Biochemist: The target is a chromosomal replication initiator DnaA C-terminal domain-containing protein from Pseudomonadota: MKEYIFKQYTENICTHLGIESSDLFVKSREAGVVEARQLLFYLCHDKRQMKFTEIKSYADKVGLVQDVSNIAHAVHSFKAKVDKDPDLLHIIQKLNKIEH

The starting binder is a nanobody: EVQLLESGGGLVQPGGSLRLSCAASGRTISSFALAWFRQAPGKERELVSEIISSGYTYYADSVKGRFTISRDNSKNTLYLQMNSLKPEDTAVYYCNADYIDDGEIIDYWGQGTLVTVSS

A model of the two together, with the target as the first chain:
């Protein structure tokens, strides 16, 4: 179930940004893609209570290989943005909708 | 096989403190990502705090500044120091440990220890 949720968040984010999921998973230093990956990890951790290691396991399977520490830092970074910008809460609510 | 055994729960007045312990056996905790979860009556289980092998820690907003997660690898034990307790902290607290084996998460849960914060 958690892996399905990870994939669903990936799809929701890509639809919102108008990109393919393959764009999200390739190595890219574009700020928008980096931030989108941070958002993916944040949703998994904050909204679905996935541990950092669980997120790493699912990310590894789609070729998004990162250390657990990097995932932890990404979640922390994005949470700080959410705490400062209430407009992000609206976007997060929209993206958090998961169909069964 | 890994077994996790929580202790330290109990009844405490608001503003009080408790220290939860989770003793692990079968495997050293240095190879695990470790966490505390809690479940209040009628609510979903929630992640309270987590510590990964590098030492990075996470705290839920509701407990940040009041709770401290730590581990002692020499005693193979995870701790949660809970200060300034509130009635909202009343829950069963669960110890959790996981690692990745051949691409899959293998996780273990303790039995839970009840914390009641009441006047």
């Amino acid at each position: 179930m958690k892996e399905y949720i990870f994939k669903q968040y990936t799809e929701n984010i890509c639809t919102h940004l108008g990109i393919e999921s393959s764009d999200l998973f390739v190595k890219s230093r574009e700020a928008g893609v980096v931030e989108a990956r941070q958002l993916l990890f944040y949703l998994c951790h904050d909204k679905r209570q996935m541990k950092f290691t669980e997120i790493k396991s699912y990310a590894d399977k789609v070729g998004l290989v990162q250390d657990v520490s990097n995932i932890a830092h990404a979640v922390h970074s994005f949470k700080a943005k959410v705490d400062k910008d209430p407009d992000l809460l609206h976007i997060i609510q929209k993206l958090n909708k998961i169909e069964h | 096989e890994v077994q996790l055994l929580e202790s330290g729960g109990g009844l405490v007045q608001p503003g009080g403190s408790l220290r939860l312990s989770c003793a692990a056996s079968g495997r050293t905790i240095s190879s695990f990502a470790l966490a505390w979860f809690r479940q209040a009556p009628g609510k979903e289980r929630e992640l309270v705090s987590e510590i990964i092998s590098s030492g990075y820690t996470y705290y839920a907003d509701s407990v940040k500044g009041r709770f401290t997660i730590s581990r002692d690898n020499s005693k193979n034990t995870l701790y949660l120091q809970m200060n300034s307790l509130k009635p909202e902290d009343t829950a069963v607290y669960y110890c959790n440990a996981d690692y990745i084996d051949d691409g899959e998460i293998i996780d273990y849960w303790g039995q839970g220890t009840l914390v009641t914060v009441s006047s």

Where do they meet?

Structural biologist: On a mostly helical surface including target H45, the stretch from K51 to K61, and V68 to K79. Numbering runs sequentially along each chain, not by an antibody scheme. All structures and binding outcomes here are computed predictions, not measurements.

Biochemist: The first round changes binder E to R at position 50, in CDR2. What happens?

Structural biologist: By the model, it is far less likely to bind. E50 hydrogen-bonds to target H45 and the F52 backbone, and rests against K51 and F52. The variant cannot be placed reliably; arginine probably cannot replace glutamate as a hydrogen-bond acceptor.

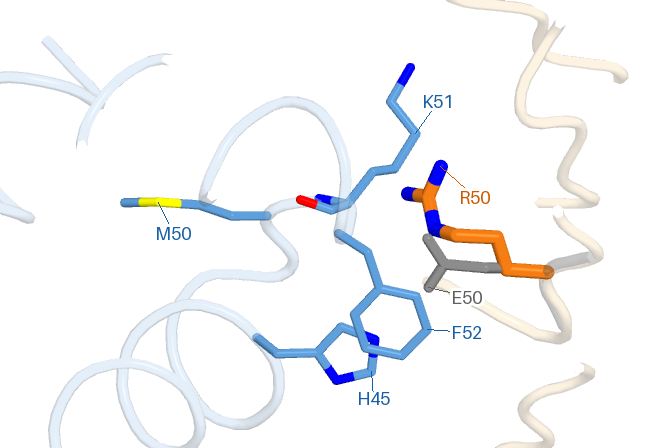
E (gray) to R (orange) at position 50, overlaid on the parent's pose, with target H45, K51 and F52 in blue. The close-ups each come from a single predicted structure, whose polar contacts are dashed; a bond that most other predictions lack is treated as absent in the text.

Biochemist: And D to S at position 98, in CDR3?

Structural biologist: Predicted binding becomes much less likely, with no dependable pose. D98 forms a salt bridge with target K51 and a hydrogen bond with T53. Serine, shorter and neutral, presumably cannot serve both.

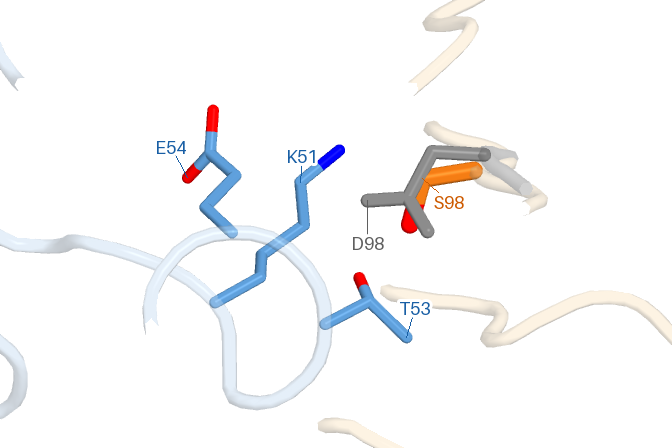
D to S at position 98, on the parent's pose near target K51, T53 and E54.

Biochemist: What about S to Y at position 54, Y to F at 56 and D to G at 98?

Structural biologist: Again far less likely to bind, and the model finds no convincing arrangement. In CDR2, S54 hydrogen-bonds to target S69, while Y56 lies against F52, A72 and H73. Losing D98 could suffice, but this round cannot separate the substitutions.

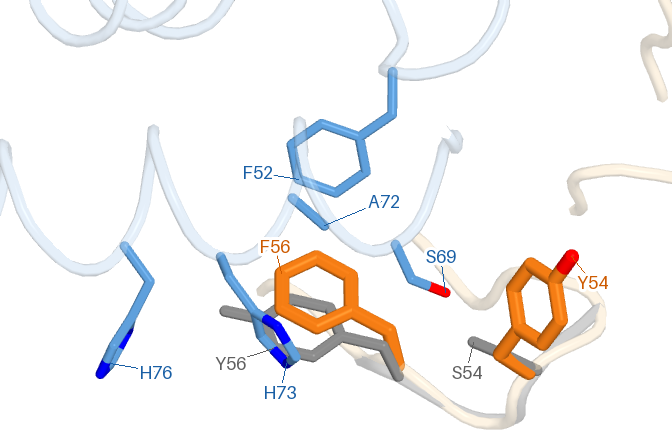
S to Y at position 54 and Y to F at 56, on the parent's pose near target F52, S69 and H73.

Biochemist: E to W at position 50, with Y to T at 56?

Structural biologist: The model rates binding far less likely and leaves the pose uncertain. Both the carboxylate facing target H45 and the ring against A72 disappear, so either loss could contribute.

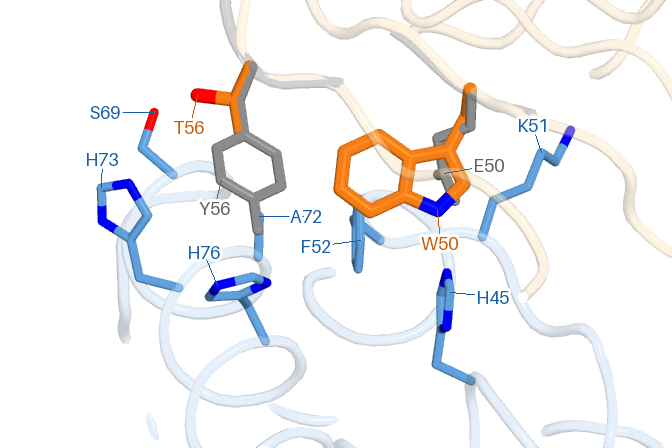
E to W at position 50 and Y to T at 56, on the parent's pose near target H45, F52 and A72.

Biochemist: E to L at position 50, with Y to H at 56?

Structural biologist: This pair is also much less likely to bind, by the model, and has no trustworthy placement. Leucine cannot make E50's hydrogen bonds, a plausible cause, though histidine may share responsibility. The starting design remains the parent sequence.

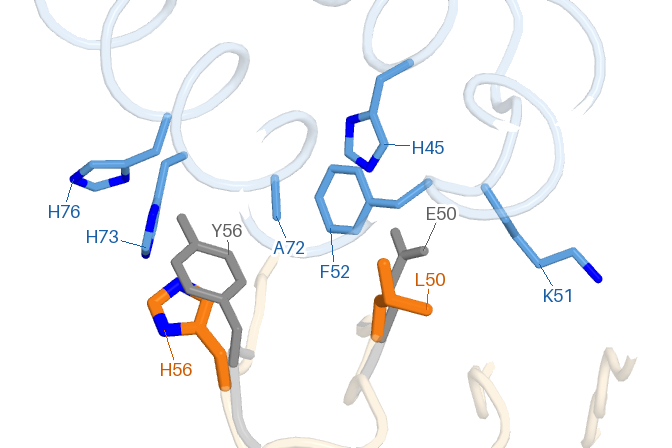
E to L at position 50 and Y to H at 56, on the parent's pose near target H45, F52 and H73.

Biochemist: S to D at position 54?

Structural biologist: The model finds it more likely to bind, so it becomes the parent sequence. Serine's hydrogen bond to target S69 gives way to a glancing contact, which does not explain the gain.

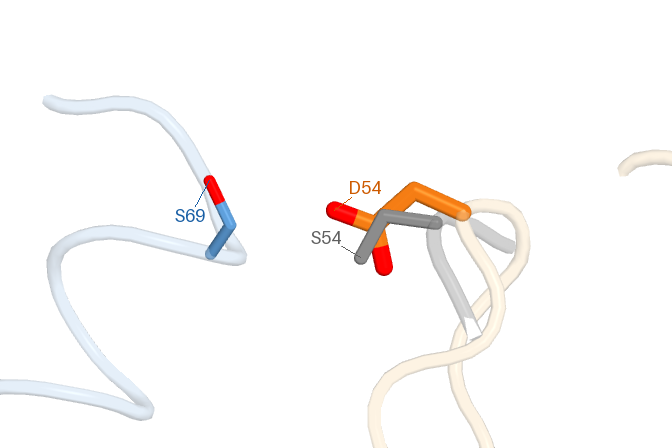
S to D at position 54, beside target S69.

Biochemist: Y to W at position 58, in CDR2?

Structural biologist: Binding is predicted to be more likely, and W58 is kept. Both rings sit against target H45 and F52; the broader indole may cover them better. Binder E50 meanwhile loses its contact with target K51.

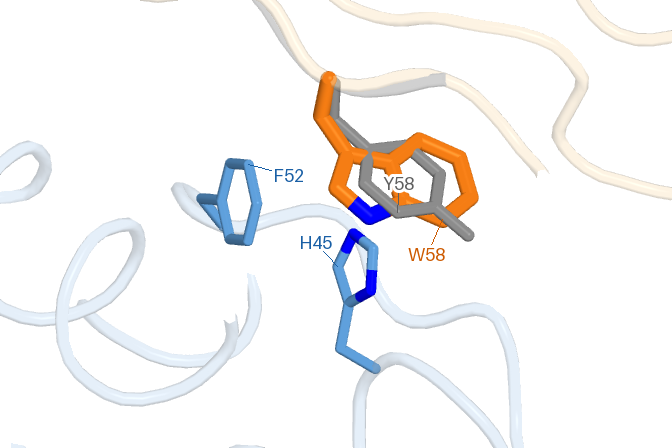
Y to W at position 58, beside target H45 and F52.

Biochemist: A to E at position 35, in CDR1, with S to V at 53, in CDR2?

Structural biologist: More likely to bind, by the model, and both carry forward. Unlike alanine, E35 reaches target K51, whose positive charge may suit it. Neither residue at binder position 53 touches the target consistently, but neither substitution is tested alone.

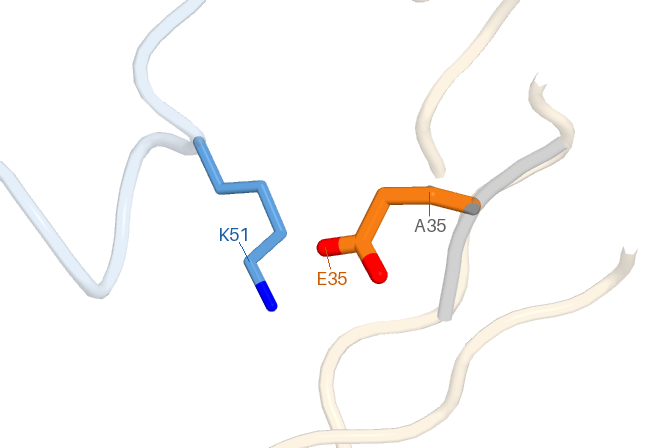
A to E at position 35, beside target K51.

Biochemist: Y to F at position 56, plus G to R at 103 and E to V at 104 in CDR3?

Structural biologist: The predicted chance of binding is about the same, so the parent sequence stays. In this parent Y56 contacts target F52 and A72; F56 adds H73 and H76. R103 retains the backbone hydrogen bond to target S57 and reaches D60 and K61, while V104 forfeits the K61 salt bridge and only grazes S57. Gains and losses may cancel.

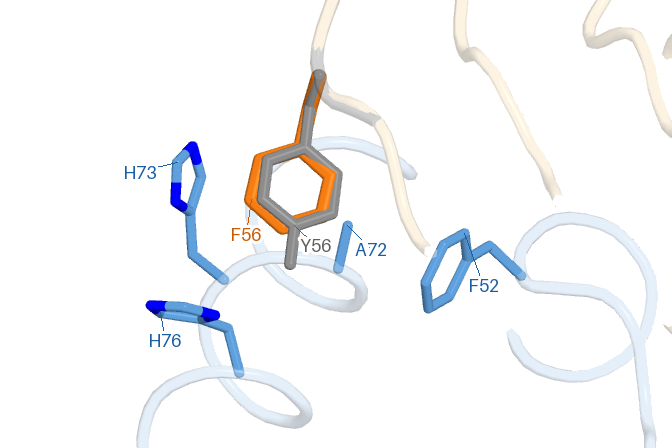
Y to F at position 56, with target F52, A72, H73 and H76.

Biochemist: I to M at position 52 and D to N at 54, both in CDR2?

Structural biologist: The model makes this far less likely to bind. Binder I52 contacts target V68 and S69, whereas methionine contacts F52 and V68. Position 54 just brushes target S69 either way. Altered shape or lost charge could matter; the contacts do not settle it.

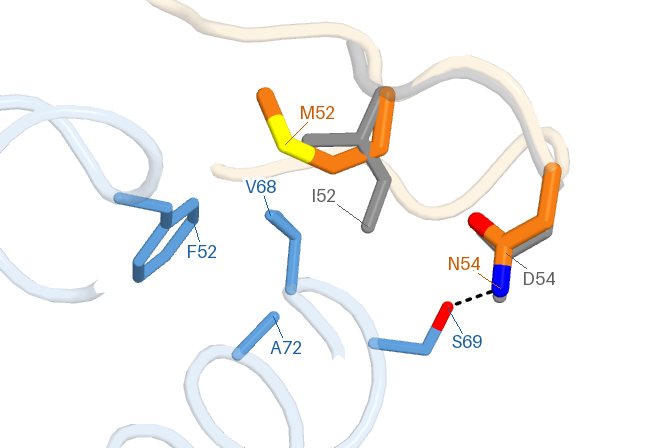
I to M at position 52 and D to N at 54, with target F52, V68 and S69.

Biochemist: D to S at position 107, in CDR3?

Structural biologist: About as likely to bind, by the model, and not adopted. A salt bridge to target K51 dwindles to a faint touch. Binder D61 and E104 also lose their bridges to target K79 and K61, and binder I100 leaves target S57, suggesting these contacts are dispensable.

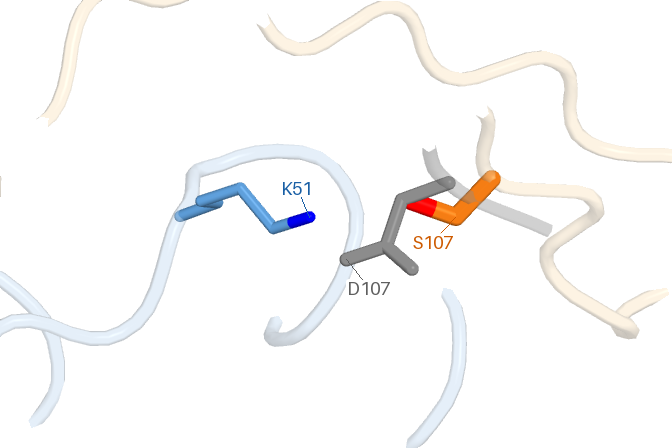
D to S at position 107, beside target K51.

Biochemist: Y to F at position 56, alone?

Structural biologist: Predicted binding is essentially unchanged, so Y56 stays. Phenylalanine keeps target F52 and A72 and adds H73 and H76. The hydroxyl seems unnecessary, and the extra contacts bring no evident benefit.

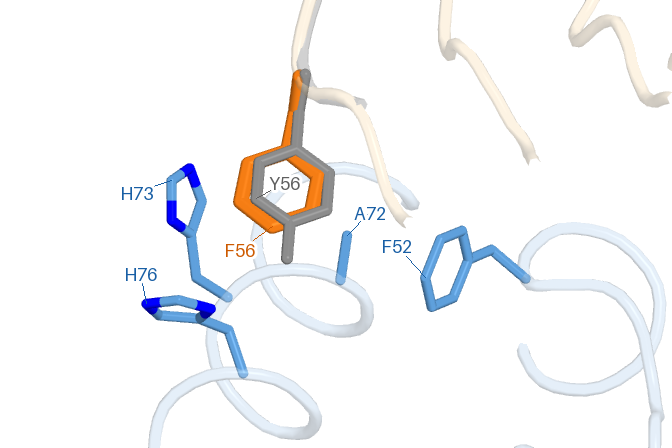
Y to F at position 56, near target F52, A72, H73 and H76.

Biochemist: This round has Y to I at position 56, with I to V at both 100 and 105 in CDR3. How does it fare?

Structural biologist: It is more likely to bind, by the model, and becomes the parent sequence. I56 leaves target F52, keeps A72 and gains S69 and H73. Both valines lose target S57, with V100 staying on T53 and K56, and V105 on T53 and E54. Target H76 gains a hydrogen bond with binder T57's backbone and contact with W58. Smaller side chains may let the loops settle differently, though the credit belongs to the set.

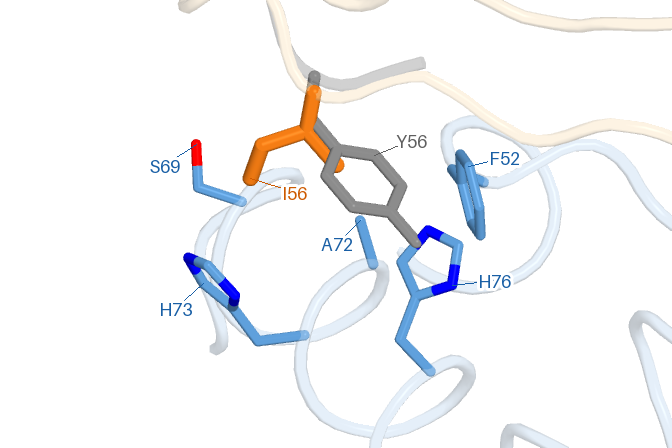
Y to I at position 56, with target S69, A72, H73 and H76.

Biochemist: Y to A at position 99, in CDR3?

Structural biologist: The model sees little difference in binding likelihood, and Y99 is retained. Either residue merely skims target T53, so the ring probably contributes little.

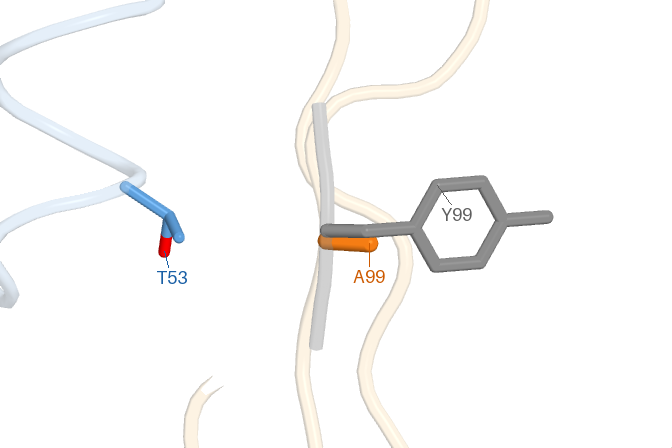
Y to A at position 99, beside target T53.

Biochemist: D to W at position 98, V to S at 100 and E to L at 104?

Structural biologist: Binding becomes far less likely in the prediction, with no credible pose. The substitutions remove the acids paired with target K51 and K61, and the valine against T53 and K56. Losing D98 is the leading suspect, given its earlier replacement alone.

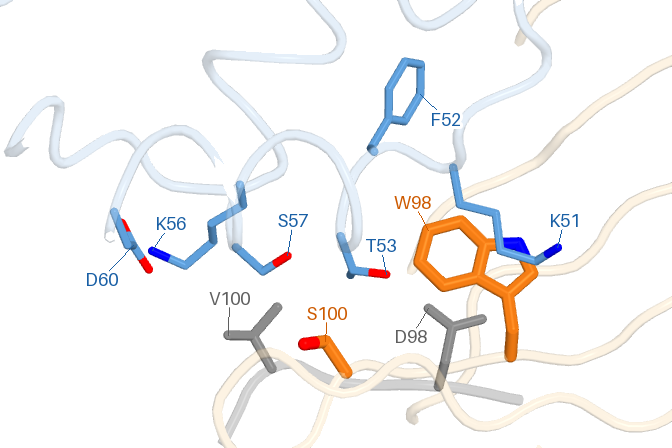
D to W at position 98 and V to S at 100, on the parent's pose near target K51, T53 and K56.

Biochemist: V to I at position 100, V to A at 105 and D to S at 107?

Structural biologist: Roughly as likely to bind, by the model, so the parent sequence stands. I100 regains target S57, A105 keeps E54 but loses T53, and S107 replaces the K51 salt bridge with a hydrogen bond. These positions appear tolerant.

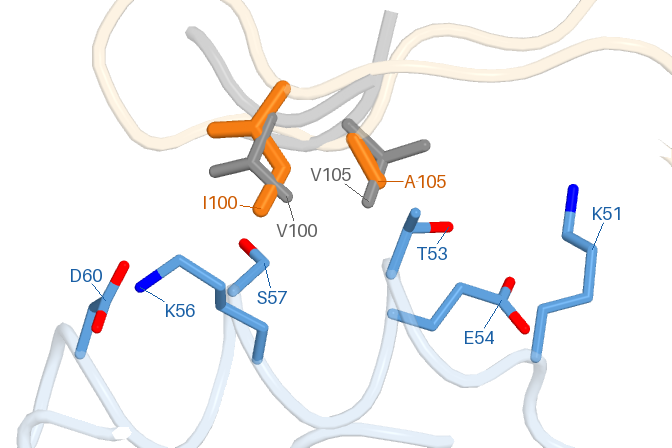
V to I at position 100 and V to A at 105, with target T53, E54 and S57.

Biochemist: Which design is best overall?

Structural biologist: The one from round 13, predicted to be far more likely to bind than the start: EVQLLESGGGLVQPGGSLRLSCAASGRTISSFALEWFRQAPGKERELVSEIIVDGITWYADSVKGRFTISRDNSKNTLYLQMNSLKPEDTAVYYCNADYVDDGEVIDYWGQGTLVTVSS

It carries E35, V53, D54, I56, W58, V100 and V105. Its interface is confidently modelled, with D54 now hydrogen-bonding to target S69.

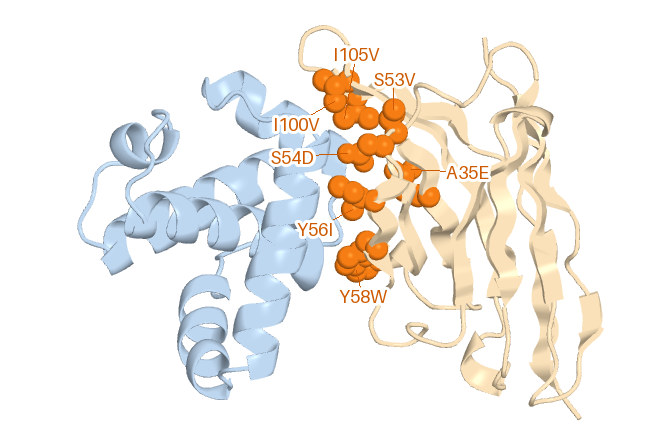
The final complex, with the target pale blue, the binder pale orange and substituted side chains as orange spheres.

Biochemist: What does this target want from a binder?

Structural biologist: The predictions favor two acidic anchors: binder E50 for target H45 and the F52 backbone, and binder D98 for target K51 and T53. Binder E35, F37, N96 and D107 also surround that lysine, although D107 looks replaceable.

In CDR2 they favor a broad aromatic at 58 over target H45 and F52, and aspartate at 54. The best design has compact, branched hydrophobic residues at 52 and 56 around target S69, and at 100 and 105 around target T53, though that evidence comes from combined substitutions. They argue against replacing either anchor, or pairing methionine at 52 with asparagine at 54.